# Mutating a minibinder against 4a-hydroxytetrahydrobiopterin dehydratase

## The starting interface

The starting design was a 69-residue minibinder against 4a-hydroxytetrahydrobiopterin dehydratase from Methanomicrobiales.

Target: MFPGSRGGTGAEKNLFYPPRERDQAMDLSSEPISPDVADTAPLTRREIADLLPEIPGWSLEDGRLVAQFACKEFCDAVAFFQEIARFSARESHHPDISIHKGRIVDVAWYTYAIGGLSRNDFIMAARLSEWLRCRQGGAL

Starting binder: PSRRYPYPYAMRLNADGEPRFFVIDEHGNARRITLDELMRLNEEQGNELDLRFFPPDHPPPPKFIDEDQ

A model of the two together, with the target as the first chain:
């Protein structure tokens, strides 16, 4: 019985073959945080432009990596706000977080030690996006 | 960017990761309030309250008055 025919989603059968080694370089959410970011230069505009497509739902505003989340009401926004703060505390890299108009949560990543964006900012944005997807349908 | 005192309401995390809420006056001084008070203030202000997180390692925050550690 050869898998020459493509019955259904053949990806699992086509796994006869190694994991995709090329995908490892582009998985920002799995990338470890660098502990010595203070000794690095901020990302250049070109480096930022190359990274932004990897984290859909995030944009650049005033040199910050930003996303906005609309909640149903204030209690939801506060709960979400607190969860993000706790999430960032575990990762040792904190975003700016604010609530506007009682229900809109703004998240902004920035590396204050270098006065600009670092790769860690992009890793954290990717991790937050993945965490939200796992919580439920909170796709960015 | 660091926004000195643009928000009248704030949250911080204490050493145990528990949230603490504050009201910030026009001089940048913060007085602790409860979550229940924050929720009521939001209701009194038409459900449009603004709130900001101040992590411990960002540029200088408002002076937070926290009578207990």
């Amino acid at each position: 019985m050869f898998p020459g025919s493509r019955g259904g989603t053949g990806a699992e059968k086509n796994l006869f073959y190694p994991p995709r080694e090329r995908d490892q370089a582009m998985d920002l959410s799995s990338e470890p945080i660098s502990p010595d970011v203070a000794d690095t230069a901020p990302l250049t505009r070109r480096e930022i432009a190359d990274l932004l497509p990897e984290i859909p739902g995030w944009s650049l505003e005033d040199g910050r990596l930003v996303a906005q989340f609309a909640c149903k009401e204030f209690c939801d926004a506060v709960a979400f706000f607190q969860e993000i703060a706790r999430f960032s505390a575990r990762e040792s890299h904190h975003p700016d977080i604010s609530i506007h108009k009682g229900r809109i949560v703004d998240v902004a990543w920035y590396t204050y030690a270098i006065g600009g964006l670092s790769r860690n900012d992009f890793i954290m944005a990717a991790r937050l996006s993945e965490w939200l997807r796992c919580r439920q349908g909170g796709a960015l | 960017p660091s926004r000195r005192y643009p928000y009248p309401y704030a949250m911080r995390l204490n050493a145990d990761g528990e949230p603490r809420f504050f009201v910030i006056d026009e001089h940048g001084n913060a007085r602790r309030i409860t979550l229940d008070e924050l929720m009521r203030l939001n209701e009194e202000q038409g459900n449009e309250l603004d709130l900001r997180f101040f992590p411990p390692d960002h540029p200088p925050p408002p002076k937070f008055i926290d009578e207990d550690q």

All structures and binding changes described here were computed, and none was observed experimentally.

Binder L51 and F53, on strand 4, paired with the backbone of target I99 and I97 and rested against target F81. Binder L38, M39, N42 and L49 surrounded target F74, while strands 1 and 2 covered the target helix from V78 to A85. The binder's P55–P59 loop lay along target H94–D96 and Y112. Each mutant was compared with the parent sequence, the best design up to that point.

## Strand 4 and its surroundings

S2→T + L49→F altered a serine without steady contacts and a leucine touching target F74. Introducing them brought a large decline in predicted binding. F49 made backbone hydrogen bonds with target K101 and G102 but left F74, suggesting that the ring fitted poorly.

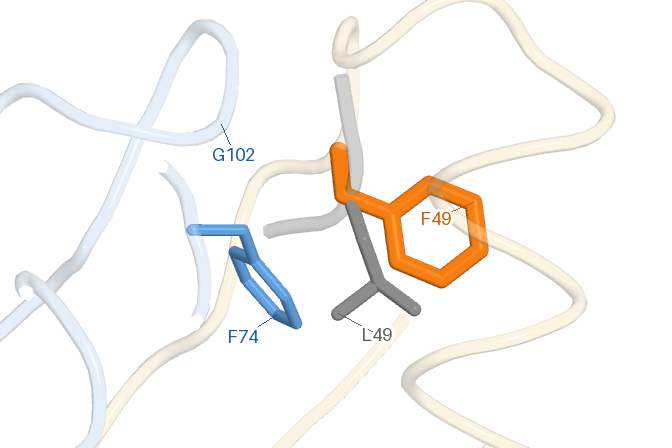
Binder L49→F near target F74 and G102, with the old side chain gray, the new one orange and target residues blue. Throughout, dashed lines are the polar contacts of just the one model drawn; the description keeps to bonds found in a majority of the models.

The binder was next changed by L13→Y + P59→V, at residues touching target A85 and Y112, respectively. Severe impairment of modelled binding followed. Y13 hydrogen-bonded to the target Q82 backbone, but V59 lost Y112 and binder H58 lost contacts too, perhaps because proline had braced the loop.

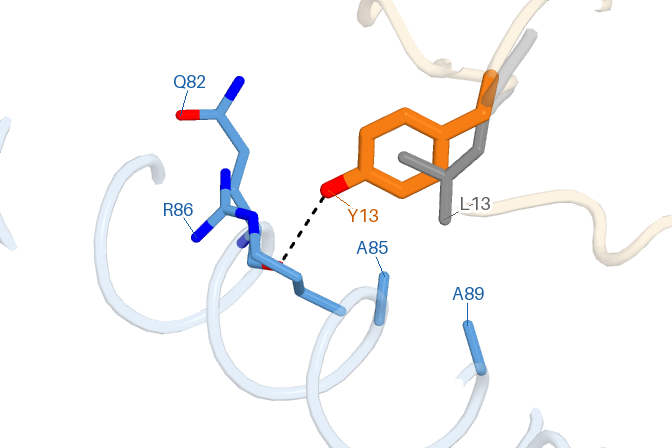
Binder L13→Y with target Q82, A85, R86 and A89.

S2→R + F53→L replaced the free serine and a ring lying against target F81, A85 and I97. This mutant was predicted to bind less strongly. R2 found no steady partner and L53 kept the same neighbors, so the contacts did not explain the loss.

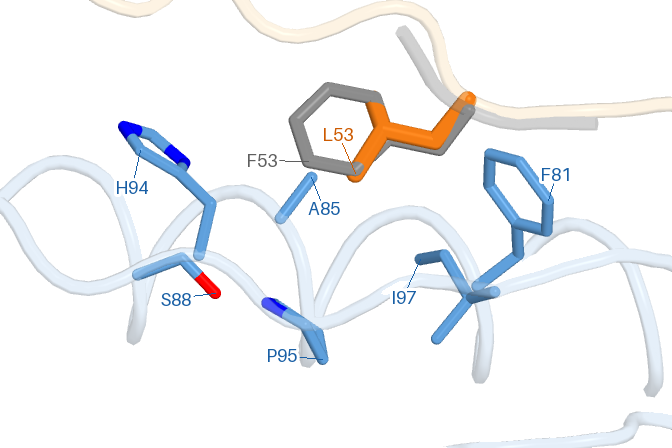
Binder F53→L among target F81, A85, H94 and I97.

L13→Y + L51→F enlarged the leucines facing target A85 and target F81 and I99, respectively. The pair sharply lowered predicted affinity. No reliable bound arrangement emerged, leaving crowding only a possible cause.

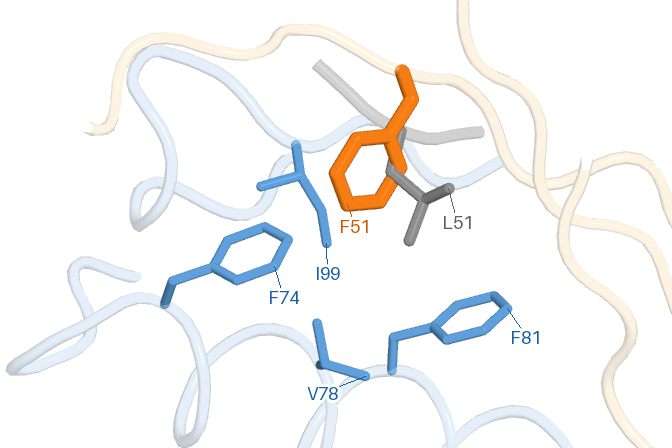
Binder L51→F with target F74, V78, F81 and I99.

N42→W + F53→I changed one contact with target F74 and the ring beside target F81. The computed outcome for target engagement was a large loss. The binder's placement became uncertain, so neither mutation could be singled out.

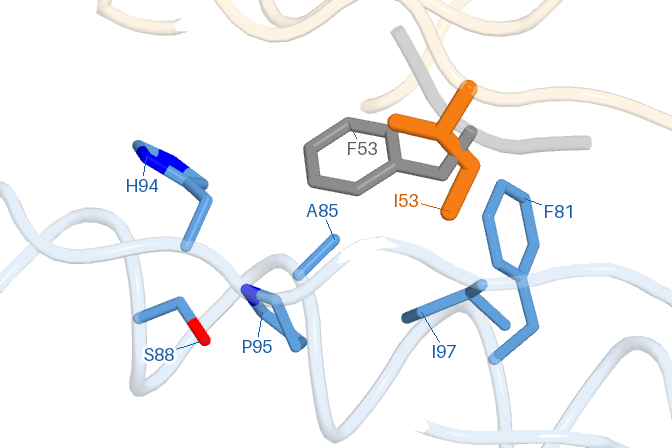
Binder F53→I near target F81, A85, H94 and I97.

In G17→N + D50→E, the glycine had grazed target R86 and the aspartate had hydrogen-bonded to the target K101 backbone. The pair improved predicted binding and entered the parent sequence. N17 brushed target A89, while E50 traded the hydrogen bond for packing on target H100, plausibly through its longer reach. Binder F21 also gained contact with target Q82, and binder D57 a hydrogen bond to target H94.

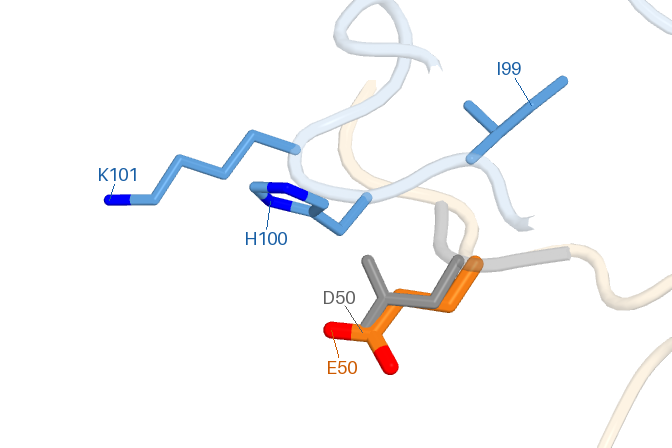
Binder D50→E beside target I99, H100 and K101.

L13→P + H58→S replaced the leucine at target A85 and a histidine that touched target P95 and Y112 and hydrogen-bonded to H94 and D96. Introducing both caused a steep decline in modelled binding. Neither new residue held a contact, and a new salt bridge from binder E18 to target R86 did not compensate. Proline may have distorted strand 1, and serine was probably too short.

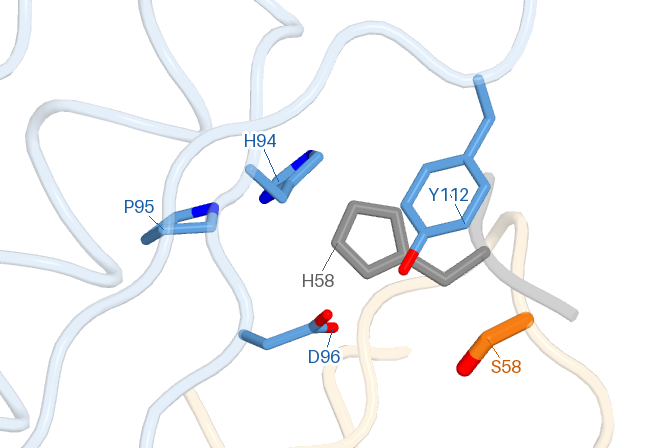
Binder H58→S with target H94, P95, D96 and Y112.

P19→S + F53→Y changed the proline on target Q82 and the ring against target F81, A85, H94 and I97. Enhanced binding was predicted, and this mutant became the parent sequence. S19 touched the target only lightly. Y53 kept the hydrophobic contacts and hydrogen-bonded to target H94, as binder D57 ceased to. Tyrosine seemed suited to a greasy site with a polar rim, although it was not tested alone.

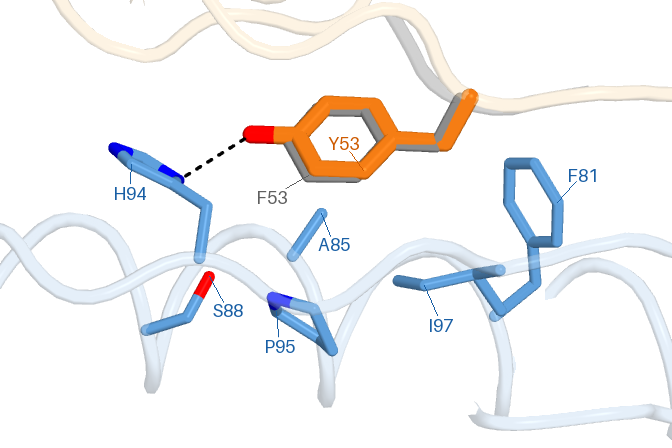
Binder F53→Y among target F81, A85, H94 and I97.

## The target helix and neighboring contacts

L13→F + R52→L affected a leucine now touching target A85 and R86, and an arginine skimming target F81 and D96–S98. The mutant was expected to bind far less strongly. F13 retained both contacts and L52 packed on target S98, giving no clear explanation, though the charge near target D96 was gone.

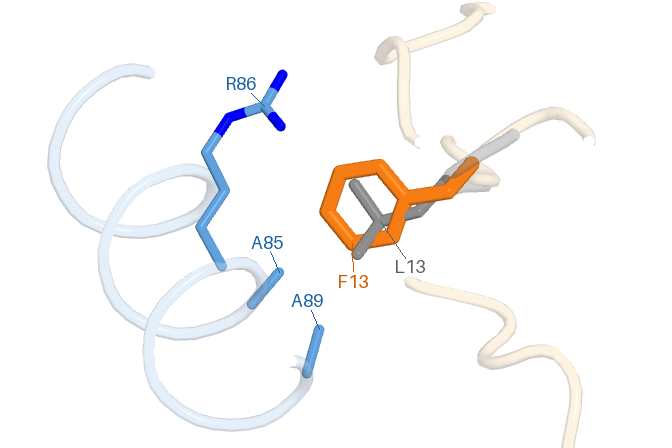
Binder L13→F facing target A85, R86 and A89.

L13→P + R52→K revisited the same two residues while preserving the charge. It greatly lowered computed affinity. K52 kept arginine's light contacts, whereas P13 detached. Proline lacks the backbone NH used in strand pairing, making it the likelier cause.

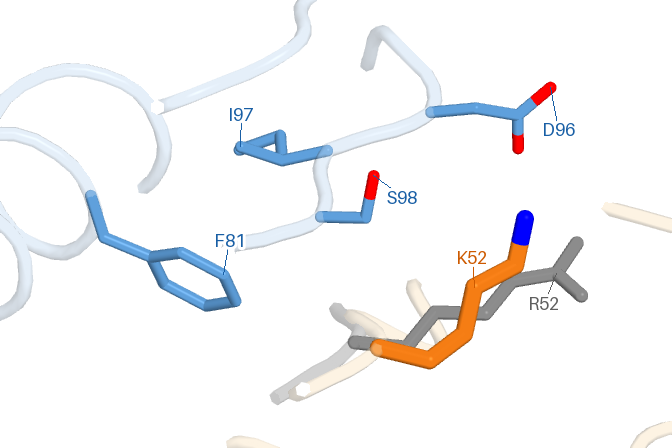
Binder R52→K near target F81, D96, I97 and S98.

N42→V + D57→T replaced an asparagine on target F74 and an aspartate lightly touching target S92, H94 and Y112. The predicted outcome was a major loss of engagement. V42 still met F74, but binder L49 lost its backbone bond to target G102 and binder P56 left target H94. Both flanks of strand 4 appeared to loosen.

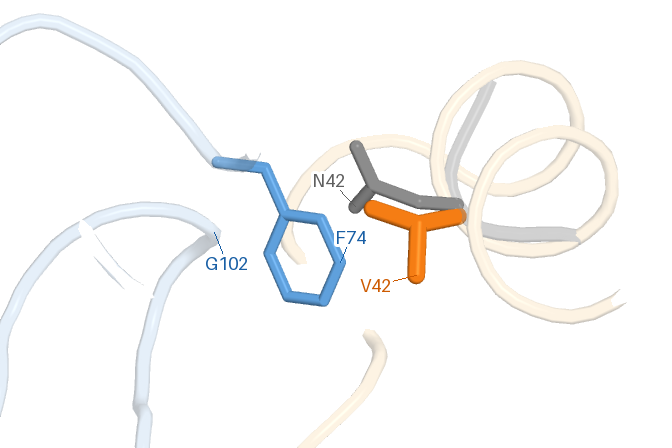
Binder N42→V with target F74 and G102.

L38→F + L49→H substituted two leucines that contacted target F74. The pair worsened modelled binding. F38 additionally reached target V78, but H49 lost both F74 and the backbone bond to target G102. As with F49, a ring seemed a poor substitute for leucine.

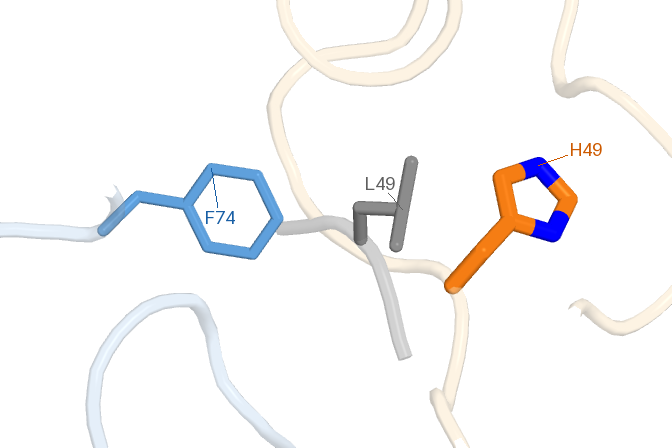
Binder L49→H beside target F74.

S19→K + P56→D changed the serine near target Q82 and R86 and the proline on target H94. Introducing them produced a large predicted decline in binding. K19 hydrogen-bonded to Q82, but D56 had no steady contact. Losing proline's rigidity and packing may have outweighed the new bond.

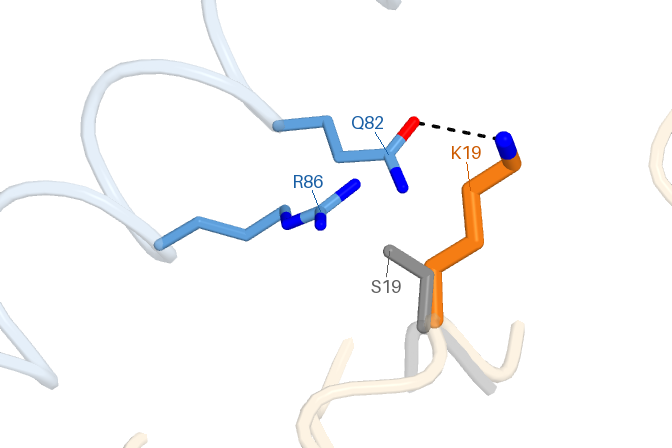
Binder S19→K near target Q82 and R86.

## The hydrophobic center and the H94 loop

The binder was then changed by L35→I + L51→K, at a marginal contact with target V78 and the leucine against target F81 and I99. Computed binding was severely impaired. No dependable complex was obtained, plausibly because burying a charge among hydrophobic residues is costly.

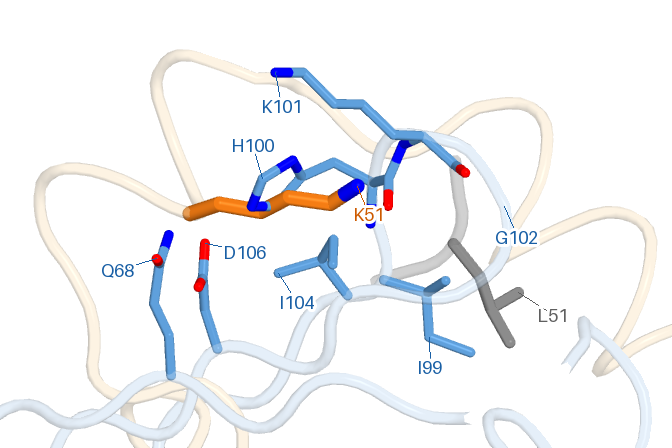
Binder L51→K, laid onto the earlier design's pose, with target Q68, I99, H100, K101 and G102.

Y53→A + P59→W replaced the tyrosine bridging target F81, A85, I97 and H94, and the proline on target Y112. This mutant was predicted to bind much less strongly. A53 kept its backbone pairing but lost A85 and H94, W59 made no steady contact, and binder L51 left target F81. Alanine probably underfilled the site.

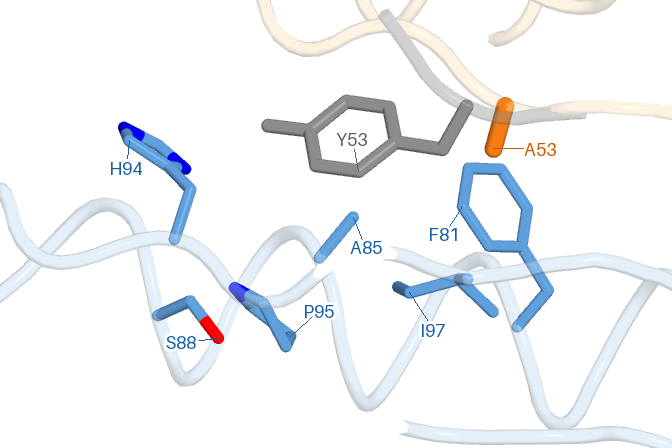
Binder Y53→A among target F81, A85, H94 and I97.

L38→Y + P55→H altered residues resting on target F74 and H94, respectively. Together they sharply lowered expected affinity. H55 gained a hydrogen bond to H94 and Y38 stayed on F74, but binder L49 lost target F74 and G102. The bulkier tyrosine may have displaced it.

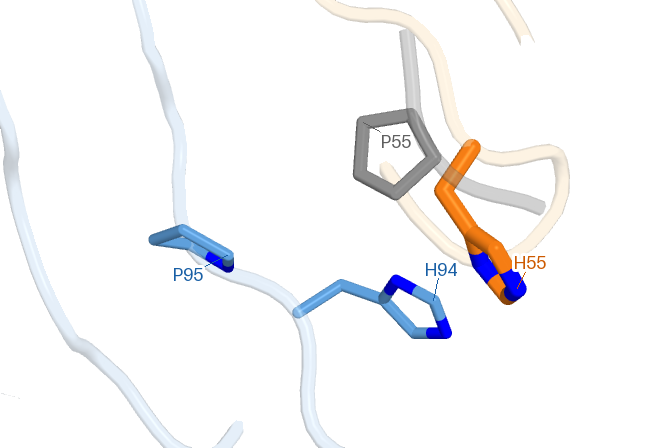
Binder P55→H with target H94 and P95.

S19→H + L51→Y replaced the serine near target Q82 and the leucine against target F81 and I99. The modelled outcome was a large loss of engagement. H19 held no contact, and Y51 shifted from target F81 to F74, while binder L49 lost its hold. The ring was apparently too large for leucine's space.

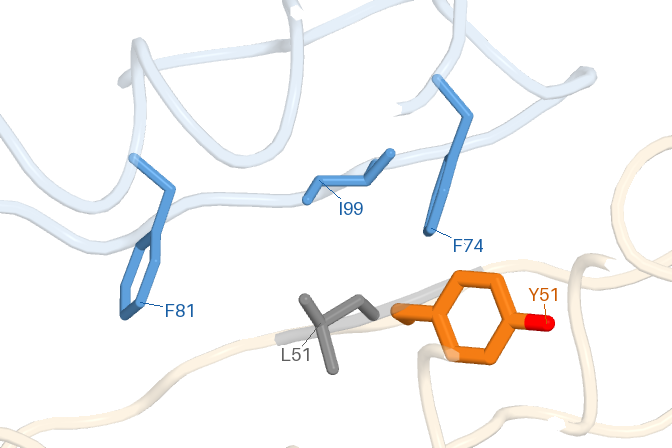
Binder L51→Y with target F74, F81 and I99.

S19→Q + P55→N changed that same serine and the proline on target H94. The pair improved predicted binding and was retained. Q19 hydrogen-bonded to both the side chain and backbone of target Q82. N55 bonded to target D96 and the backbone of H94 and P95. Binder D57 gained contacts with target H94, although binder H58 and L13 gave up some of theirs. Both amides, able to donate and accept hydrogen bonds, probably suited these polar surfaces, but their contributions were not separated.

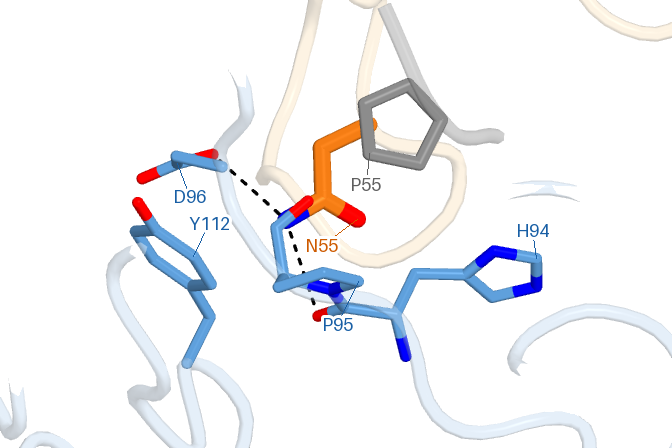
Binder P55→N with target H94, P95, D96 and Y112.

## What the target favored

The best design carried G17→N + P19→Q + D50→E + F53→Y + P55→N. It had a confidently modelled interface and was predicted to bind far better than the start.

Final binder: PSRRYPYPYAMRLNADNEQRFFVIDEHGNARRITLDELMRLNEEQGNELELRYFNPDHPPPPKFIDEDQ

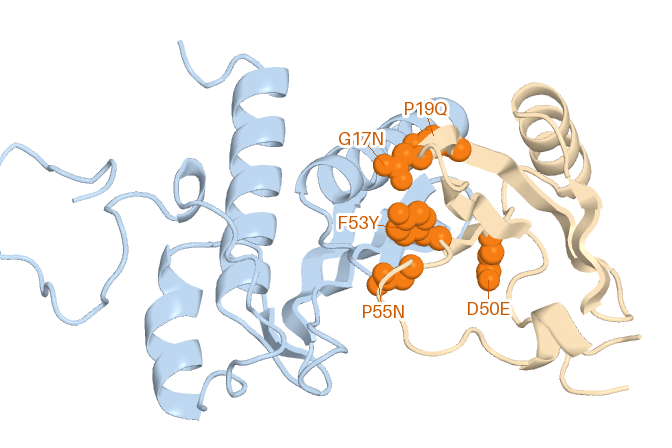
The final complex, with the target pale blue, the binder pale orange and side chains that differ from the start as orange spheres.

Because mutations came in pairs, preferences at single positions remain inferences. The predictions favored backbone pairing with target I97, I99 and G102, supported by leucines at binder 49 and 51 and tyrosine at 53. Binder L38, M39 and N42 completed the cover over target F74. Around this hydrophobic center, they favored amides at binder 19 and 55, facing target Q82 and H94–D96, with N17 and E50 at the margins.

The predictions argued against rings at binder 38, 49 or 51, charge at 51, nonaromatic residues at 53, and replacing L13, P56, H58 or P59. An added hydrogen bond did not rescue mutants that lost established packing.